Engineer: The target is an ACT domain-containing protein from Alphaproteobacteria: MTAFLGASPVSNYQIVSCFSVSAAVDPSVMPRVMAVFAQLGFVPDKWYSTIDGLDGDKLIIDIQMGGLNGSQAEHLAQSIRQIVQVDTVLTSEKRPLATLAHD

The starting nanobody, numbered sequentially along its chain, is: EVQLVESGGGLVQPGGSLRLSCAASGYTFGTLFSGWYRQAPGKGREFVAAIIWGGTTYYADSVKGRFTISRDNSKNTVYLQMNSLRAEDTAVYYCAAMYLESESTAYWGQGTQVTVSS

Co-folded model of the target and the binder:
Amino acid sequence: MTAFLGASPVSNYQIVSCFSVSAAVDPSVMPRVMAVFAQLGFVPDKWYSTIDGLDGDKLIIDIQMGGLNGSQAEHLAQSIRQIVQVDTVLTSEKRPLATLAHD
Amino acid sequence: EVQLVESGGGLVQPGGSLRLSCAASGYTFGTLFSGWYRQAPGKGREFVAAIIWGGTTYYADSVKGRFTISRDNSKNTVYLQMNSLRAEDTAVYYCAAMYLESESTAYWGQGTQVTVSS
């Protein structure tokens, strides 16, 4: 896998892909989720993980990465869903105001 | 605040070797990702190698078998051993890392120049 040349330019115009992963509390989950990104040569921009719920039985991983097109983001989400301990992956996009206002 | 400082770049002949180091300054707790990227003049930044939590490594096809990434957690330092260097490896090499924080972010070093030339 080669890095994306020109696919993710650093500019005022960049969509940020957001992934919210809900999984069993298991020490292998975070490495497996990170591996989905790393095997494609990606490092996420932001990563937040926490134990959720009153019983402490869910691991939530919130990930942000700019510069992905829709197909790439969907591929990443589906790859994360294949991890046996992962229950759900919710996806969304953030659009900076500069993208909307300044072309 | 974490700062990453690369070292070990320089001028080397084709077929030669260099070892790059990336040391983190500041307080870190755990490592989720460490990696190397490179950028040749007039080109975009490209992936070279990564080591993630648990020790799994990944390499770009162009460097497999020649480059080895490793990490010394006691020194909070990641290394890139580059063997059998070629002119095509000439680039500025950047390290990237992500550490376990309340809200983790990717950190990038300033870059170190590697030049492979006769």
């Amino acid at each position: 896998m080669t890095a994306f040349l020109g696919a993710s330019p650093v500019s005022n115009y960049q969509i940020v892909s957001c992934f919210s992963v809900s999984a069993a509390v298991d020490p292998s989950v975070m490495p497996r989720v990170m591996a989905v990104f790393a095997q494609l040569g990606f490092v996420p921009d932001k990563w937040y993980s926490t134990i959720d719920g009153l019983d402490g039985d869910k691991l939530i991983i919130d990930i942000q990465m700019g510069g992905l097109n829709g197909s790439q983001a969907e591929h990443l989400a589906q790859s994360i869903r294949q991890i046996v301990q992962v229950d759900t992956v919710l996806t969304s996009e953030k659009r900076p105001l500069a993208t909307l206002a300044h072309d | 605040e974490v700062q990453l400082v690369e070292s070990g770049g320089g001028l080397v002949q084709p077929g030669g070797s260099l070892r790059l180091s990336c040391a983190a300054s500041g307080y870190t707790f755990g490592t989720l990702f460490s990696g190397w990227y490179r950028q040749a003049p007039g080109k975009g930044r490209e992936f070279v190698a990564a080591i993630i939590w648990g020790g799994t490594t990944y390499y770009a096809d162009s460097v497999k078998g020649r480059f080895t990434i490793s990490r010394d957690n006691s020194k909070n330092t990641v290394y890139l051993q580059m063997n059998s260097l070629r002119a095509e490896d000439t680039a500025v090499y950047y390290c990237a890392a992500m550490y376990l924080e309340s809200e983790s972010t990717a950190y990038w070093g300033q870059g170190t120049q590697v030049t492979v030339s006769s």

Analyst: All structures and binding outcomes here are computed predictions rather than measurements.

Engineer: In the binder, Phe33 of CDR1 packs against target Met34, Ala38 and Val43, while Ser104 of CDR3 touches target Trp47 and shares a backbone hydrogen bond with it. Does F33R with S104N weaken predicted binding?

Analyst: Yes, predicted binding is far weaker, and no reliable pose emerges. Arginine probably suits that nonpolar patch poorly, though Asn104 may contribute. The starting design remains the parent.

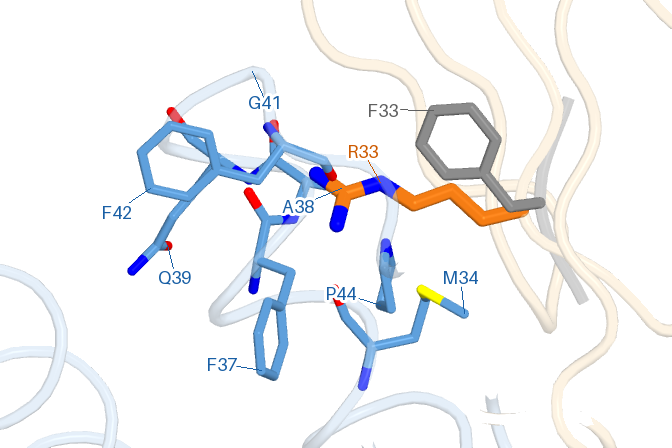
F33R overlaid on the parent's pose near target Met34 and Ala38, with the old side chain gray, the new one orange and target residues blue. Only one of the repeated predictions is pictured each time, with dashes for its possible hydrogen bonds; only those that persist from model to model count as bonds in the text.

Engineer: Is F33A with S102D expected to bind less well than the parent? Binder Ser102, in CDR3, only grazes target Tyr48.

Analyst: Yes, much weaker binding is expected. The model cannot place this mutant confidently, plausibly because alanine leaves the ring's space empty.

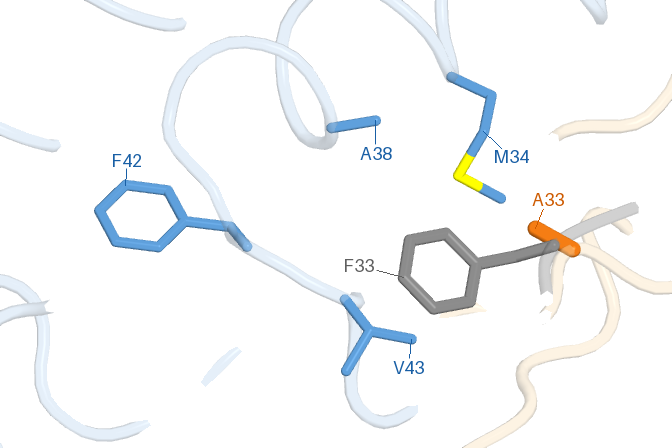
F33A overlaid on the parent's pose, with target Met34, Ala38 and Val43.

Engineer: Binder Tyr58, in CDR2, lies against target Ala35, Ala38 and Gln39, and binder Thr105, in CDR3, hydrogen-bonds to the backbone of target Asp45. What does Y58T with T105I do?

Analyst: It sharply weakens predicted binding, leaving the pose uncertain. Threonine covers less helix than tyrosine, and isoleucine lacks a hydroxyl, so either could be responsible.

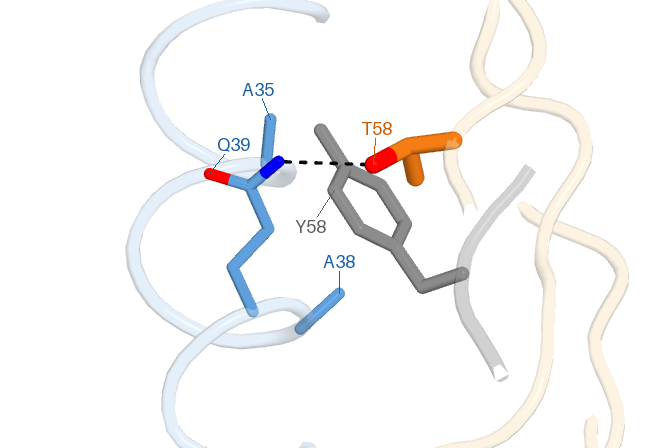
Y58T beside target Ala35, Ala38 and Gln39.

Engineer: Does Y58E with A106G favour or disfavour predicted binding? Binder Ala106, in CDR3, pairs its backbone with that of target Asp45.

Analyst: The prediction strongly disfavours it, with no dependable pose. Glutamate would put charge against the target's alanines, and glycine may loosen the paired strand.

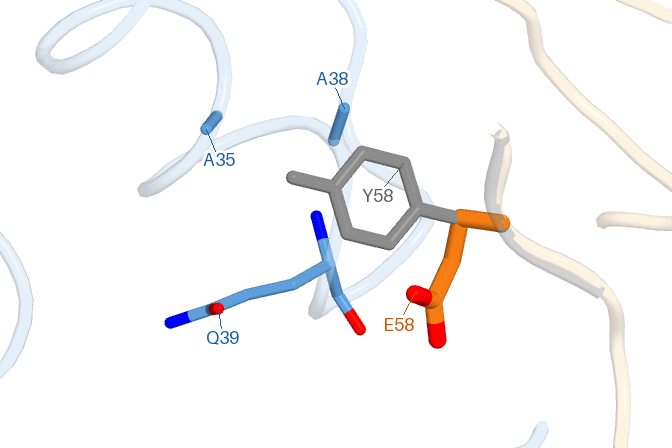
Y58E overlaid on the parent's pose, with target Ala35, Ala38 and Gln39.

Engineer: Binder Leu32, in CDR1, rests on target Trp47. Is L32A, together with Y58N, predicted to make a weaker binder?

Analyst: Yes, far weaker in the prediction, and the docking is unresolved. Both mutations shrink side chains that cover target surface, which probably costs packing.

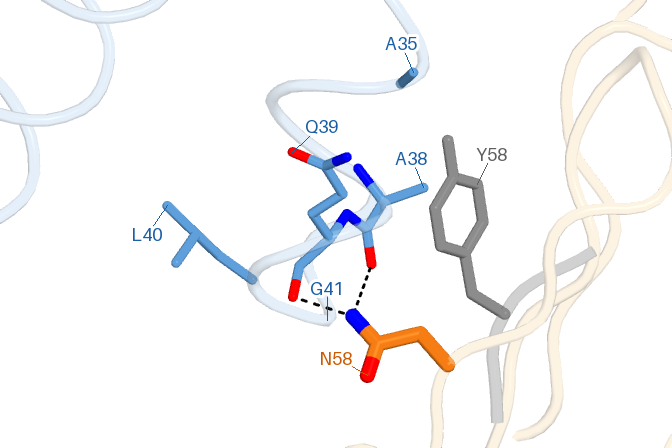
Y58N near target Ala35, Ala38 and Gln39.

Engineer: Is G30V with F33L expected to bind less well than the parent? Binder Gly30, in CDR1, has no lasting target contact.

Analyst: Yes, considerably weaker binding is predicted. Leu33 keeps target Met34 and Val43 but loses Ala38, and binder Thr105 loses its hydrogen bond. Being hydrophobic may not be enough at position 33, although Val30 could also disturb the loop.

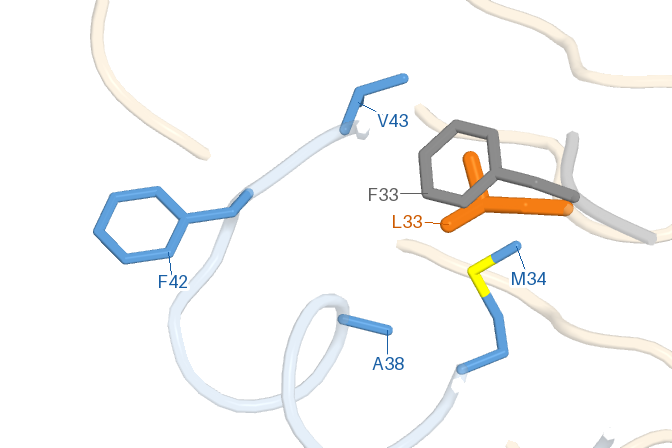
F33L among target Met34, Ala38 and Val43.

Engineer: Binder Trp53, in CDR2, packs on target Met30 and Pro31, while binder Glu103, in CDR3, brushes target Trp47 and Tyr48. What does W53I with E103D do?

Analyst: It strengthens predicted binding, so this mutant becomes the parent. Ile53 keeps the Pro31 contact, Asp103 settles against Tyr48, and binder Leu100 now packs on target Met30. The smaller side chains may let CDR3 sit closer, but neither mutation can be credited alone.

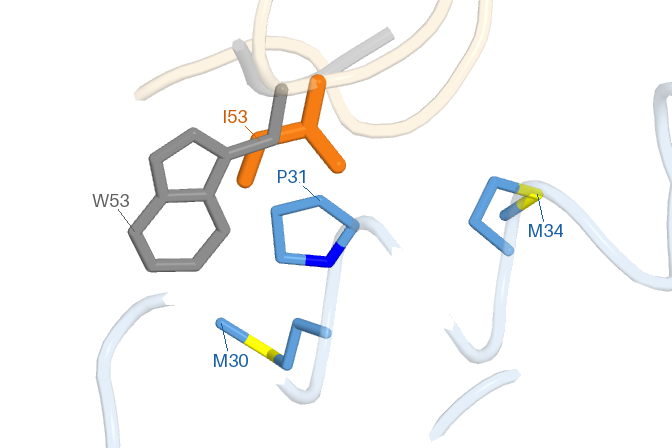
W53I beside target Met30, Pro31 and Met34.

Engineer: Binder Ile52, in CDR2, contacts target Met34 and Ala35. Is I52L with T105E favourable or unfavourable?

Analyst: Strongly unfavourable, by prediction. Leu52 additionally reaches target Ala38, and binder Leu32 gains target Met34, but Glu105 merely skims target Asp45 and Lys46. The extra packing may not repay the lost hydrogen bond, especially with an acid now beside Asp45.

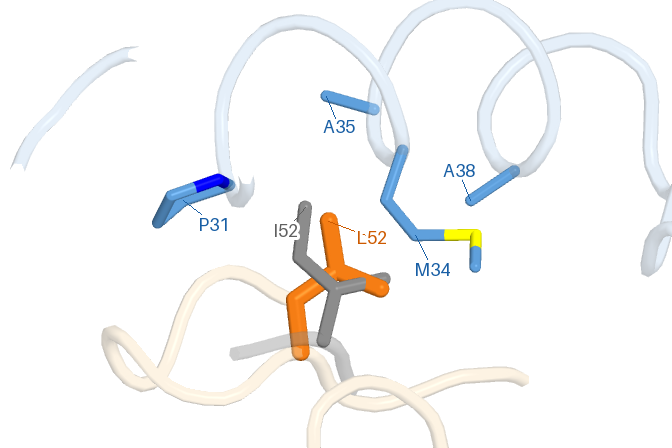
I52L near target Met34, Ala35 and Ala38.

Engineer: Neither Phe29 in the binder's CDR1 nor Tyr99 in its CDR3 touches the target consistently. Does F29G with Y99F weaken predicted binding?

Analyst: No, predicted binding is stronger, and both mutations join the parent. Neither new residue makes steady contact. Binder Met98 gains target Val43, while binder Leu100 and Ser104 lose their packing on target Met30 and Trp47, respectively. These contacts don't explain the gain, which may come indirectly from loop shape.

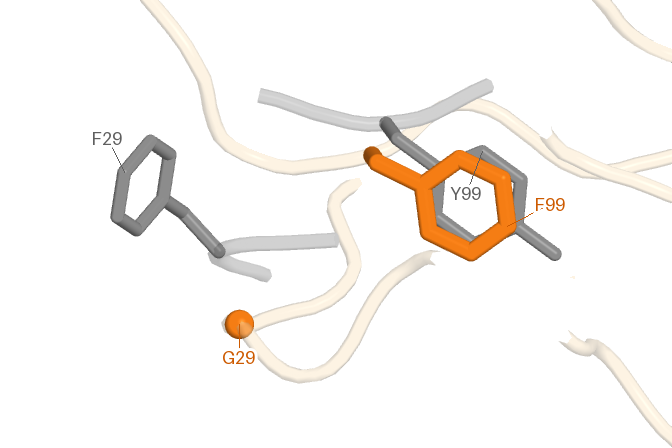
F29G and Y99F, with no target residue near enough to draw.

Engineer: Is weaker binding expected from Y58N with D103N? In this parent, Tyr58 still covers the target helix and Asp103 leans on target Tyr48.

Analyst: Yes, much weaker binding is predicted, with no trustworthy pose. Asn103 keeps the size but drops the charge. Losing the ring at 58 is the likelier cause, given the earlier mutants there.

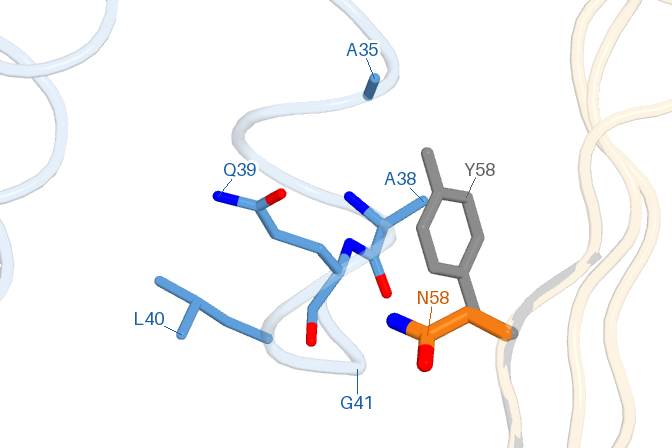
Y58N overlaid on the parent's pose, near target Ala35, Ala38 and Gln39.

Engineer: Binder Phe33 and Ile52 both press on target Met34. What does F33V with I52F do?

Analyst: Computed binding falls steeply, and no clear pose forms. Moving the ring apparently doesn't preserve the fit: valine may leave a gap while phenylalanine crowds the helix.

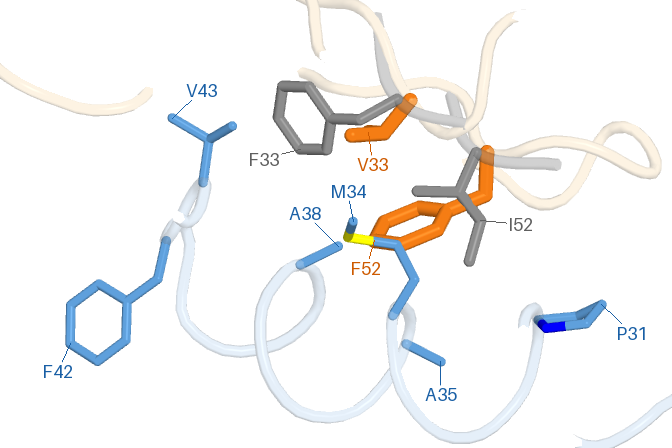
I52F and F33V overlaid on the parent's pose, with target Met34, Ala35, Ala38 and Val43.

Engineer: Binder Met98, in CDR3, spans target Val43, Pro44, Lys46 and Trp47. Does F33I with M98S help or hinder?

Analyst: It greatly hinders predicted binding, and the binder's placement is uncertain. Serine is probably too short and polar to replace methionine, and isoleucine lacks the broad face of Phe33.

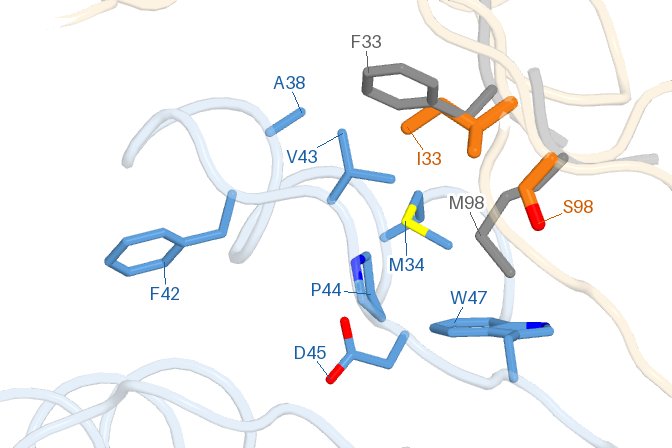
M98S and F33I near target Met34, Val43, Pro44 and Trp47.

Engineer: Binder Leu100, in CDR3, now only brushes target Met30, and binder Thr105 still bonds to target Asp45. Is the L100M, T105L mutant predicted to be a weaker binder?

Analyst: Yes, it is predicted to be far weaker. Met100 finds no steady contact, and Leu105 trades the hydrogen bond for packing on target Lys46. Binder Ser104 regains its Trp47 packing, but binder Ser102 loses its backbone bond to target Ser49, and Asp103 leaves Tyr48. Threonine's hydroxyl may help hold this whole stretch in place.

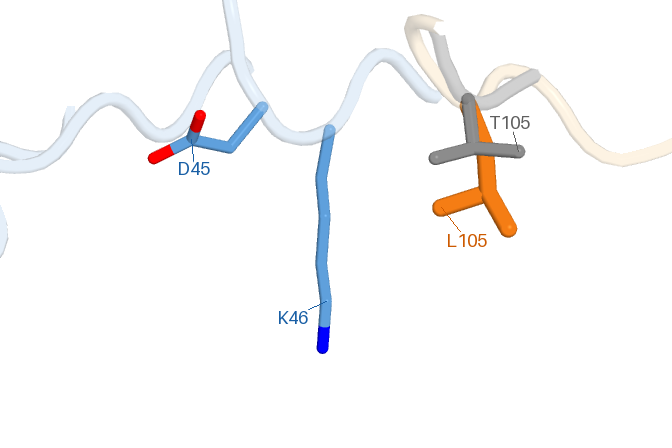
T105L beside target Asp45 and Lys46.

Engineer: Staying with binder Phe33 on its nonpolar patch and Leu100 near target Met30, is F33Y with L100Y expected to bind less well?

Analyst: Yes, weaker binding is expected, though the drop is milder than for the other Phe33 mutants. Tyr33 retains target Met34, Ala38 and Val43, and Tyr100 packs on Met30. The contacts don't account for the loss; perhaps the added hydroxyl at 33 is awkward to bury.

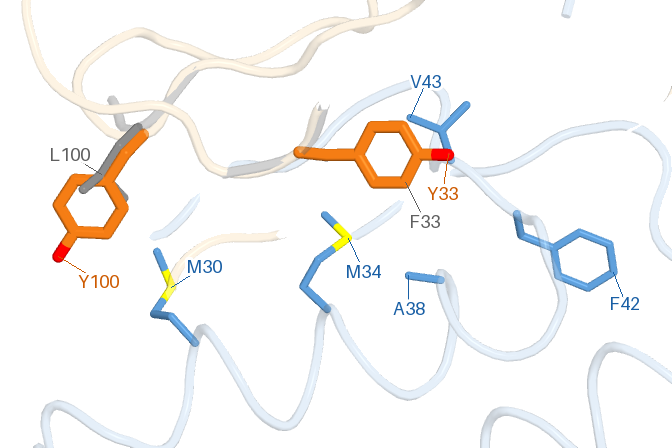
F33Y and L100Y with target Met30, Met34, Ala38 and Val43.

Engineer: What does Y58R with D103T do to a binder whose original residues there rest on the target's helix and its Tyr48?

Analyst: It severely weakens modelled binding, without a settled pose. Arginine is long, but like the other replacements at 58 it has no aromatic ring to lay over the target's alanines. Thr103 may add to the loss.

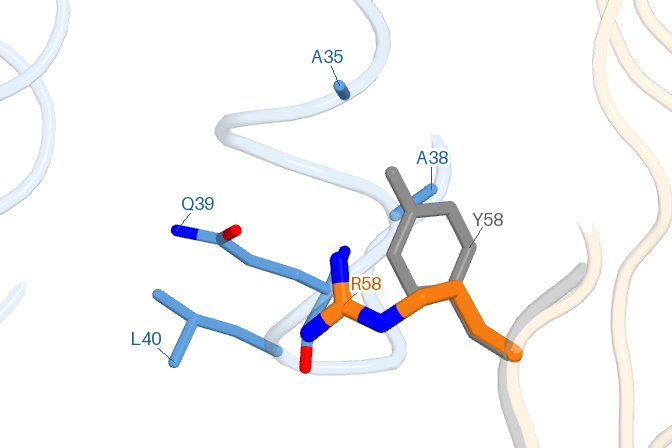
Y58R overlaid on the parent's pose, near target Ala35, Ala38 and Gln39.

Engineer: F33M with T105P alters both the binder's ring against target Met34 and its hydrogen bond to target Asp45. Is that favourable or unfavourable?

Analyst: The prediction is heavily unfavourable, and gives no convincing pose. Flexible methionine probably mimics the ring poorly, while proline removes the hydroxyl and may distort the strand.

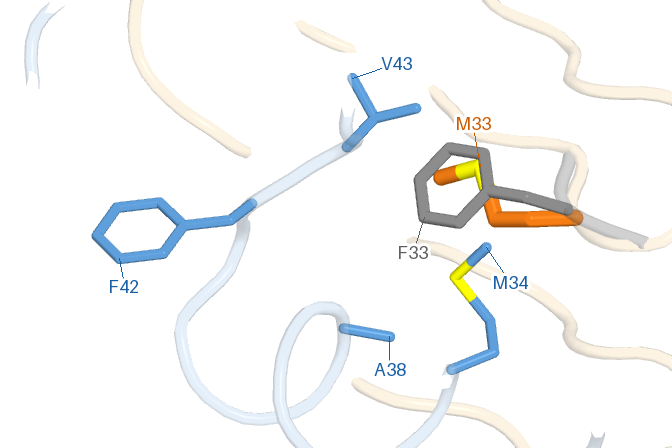
F33M overlaid on the parent's pose, with target Met34, Ala38 and Val43.

Engineer: Does M98V with D103L weaken computed binding? The parent's Met98 reaches from target Val43 to Trp47, and its Asp103 touches target Tyr48.

Analyst: Yes, predicted binding is much weaker, and the pose is in doubt. Valine, like serine, probably lacks methionine's reach. Leu103 also puts a nonpolar group where an acid sat, so the cause is unclear.

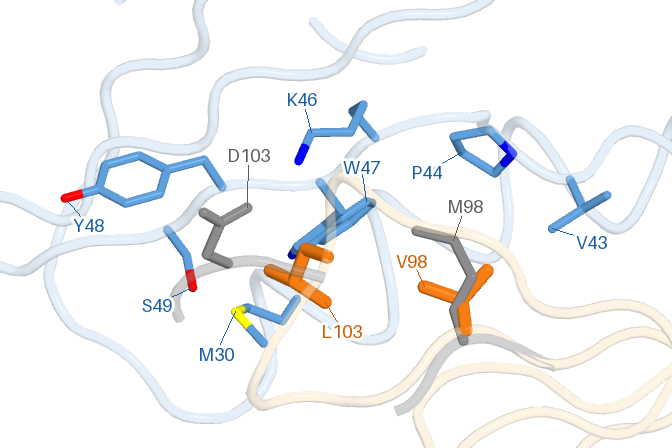
M98V and D103L overlaid on the parent's pose, near target Val43, Pro44, Trp47 and Tyr48.

Engineer: Binder Ile52 sits on target Met34 and Ala35, and binder Ala106 pairs with target Asp45. Is I52A with A106I expected to bind less well?

Analyst: Yes, far weaker binding is expected, with no secure pose. Ala52 likely gives up helix packing, and bulky Ile106 may crowd the backbone pairing.

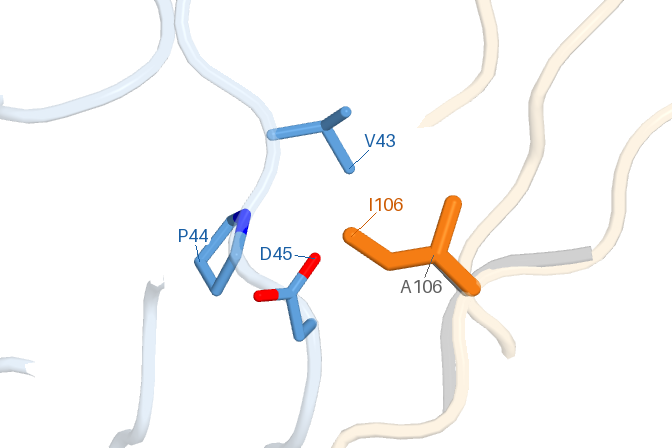
A106I overlaid on the parent's pose, beside target Val43, Pro44 and Asp45.

Engineer: Which design is best overall?

Analyst: The one carrying F29G, W53I, Y99F and E103D. It has a confidently modelled interface and far better predicted binding than the start: EVQLVESGGGLVQPGGSLRLSCAASGYTGGTLFSGWYRQAPGKGREFVAAIIIGGTTYYADSVKGRFTISRDNSKNTVYLQMNSLRAEDTAVYYCAAMFLESDSTAYWGQGTQVTVSS

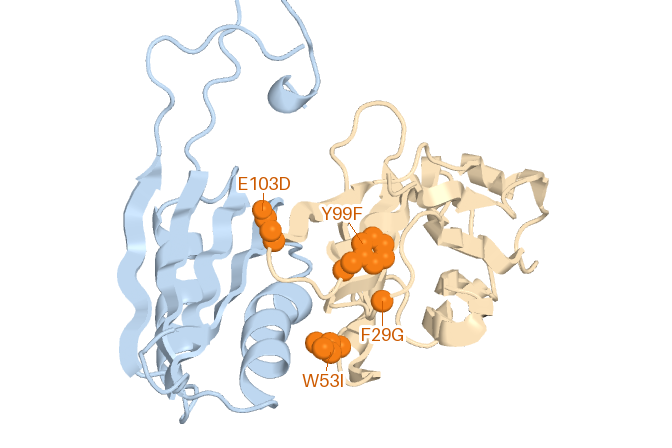
The final complex, with the target pale blue, the binder pale orange and the side chains that differ from the start as orange spheres.

Engineer: What does this target want from a binder?

Analyst: The predictions favour nonpolar cover for its helix and the following loop. That means binder phenylalanine at 33 against target Met34, Ala38 and Val43, isoleucine at 52, and tyrosine at 58 over target Ala35, Ala38 and Gln39. Binder Met98 supplies a long hydrophobic chain reaching target Trp47, which Leu32 also covers. The framework adds Tyr37 and Phe47 at target Gly41, Trp108 at Val43, and Arg45 at Phe4.

They also favour pairing with the target's strand: the backbones of binder Ser102, Ser104 and Ala106 bond to target Ser49, Trp47 and Asp45, supported by Thr105.

Avoid charge or lost bulk in the nonpolar core, and avoid giving up the hydroxyl at 105. The predicted gains come at the margins, from smaller side chains at 53 and 103 and from changes at 29 and 99, away from the target. Since every mutant carries paired mutations, these individual preferences remain inferences.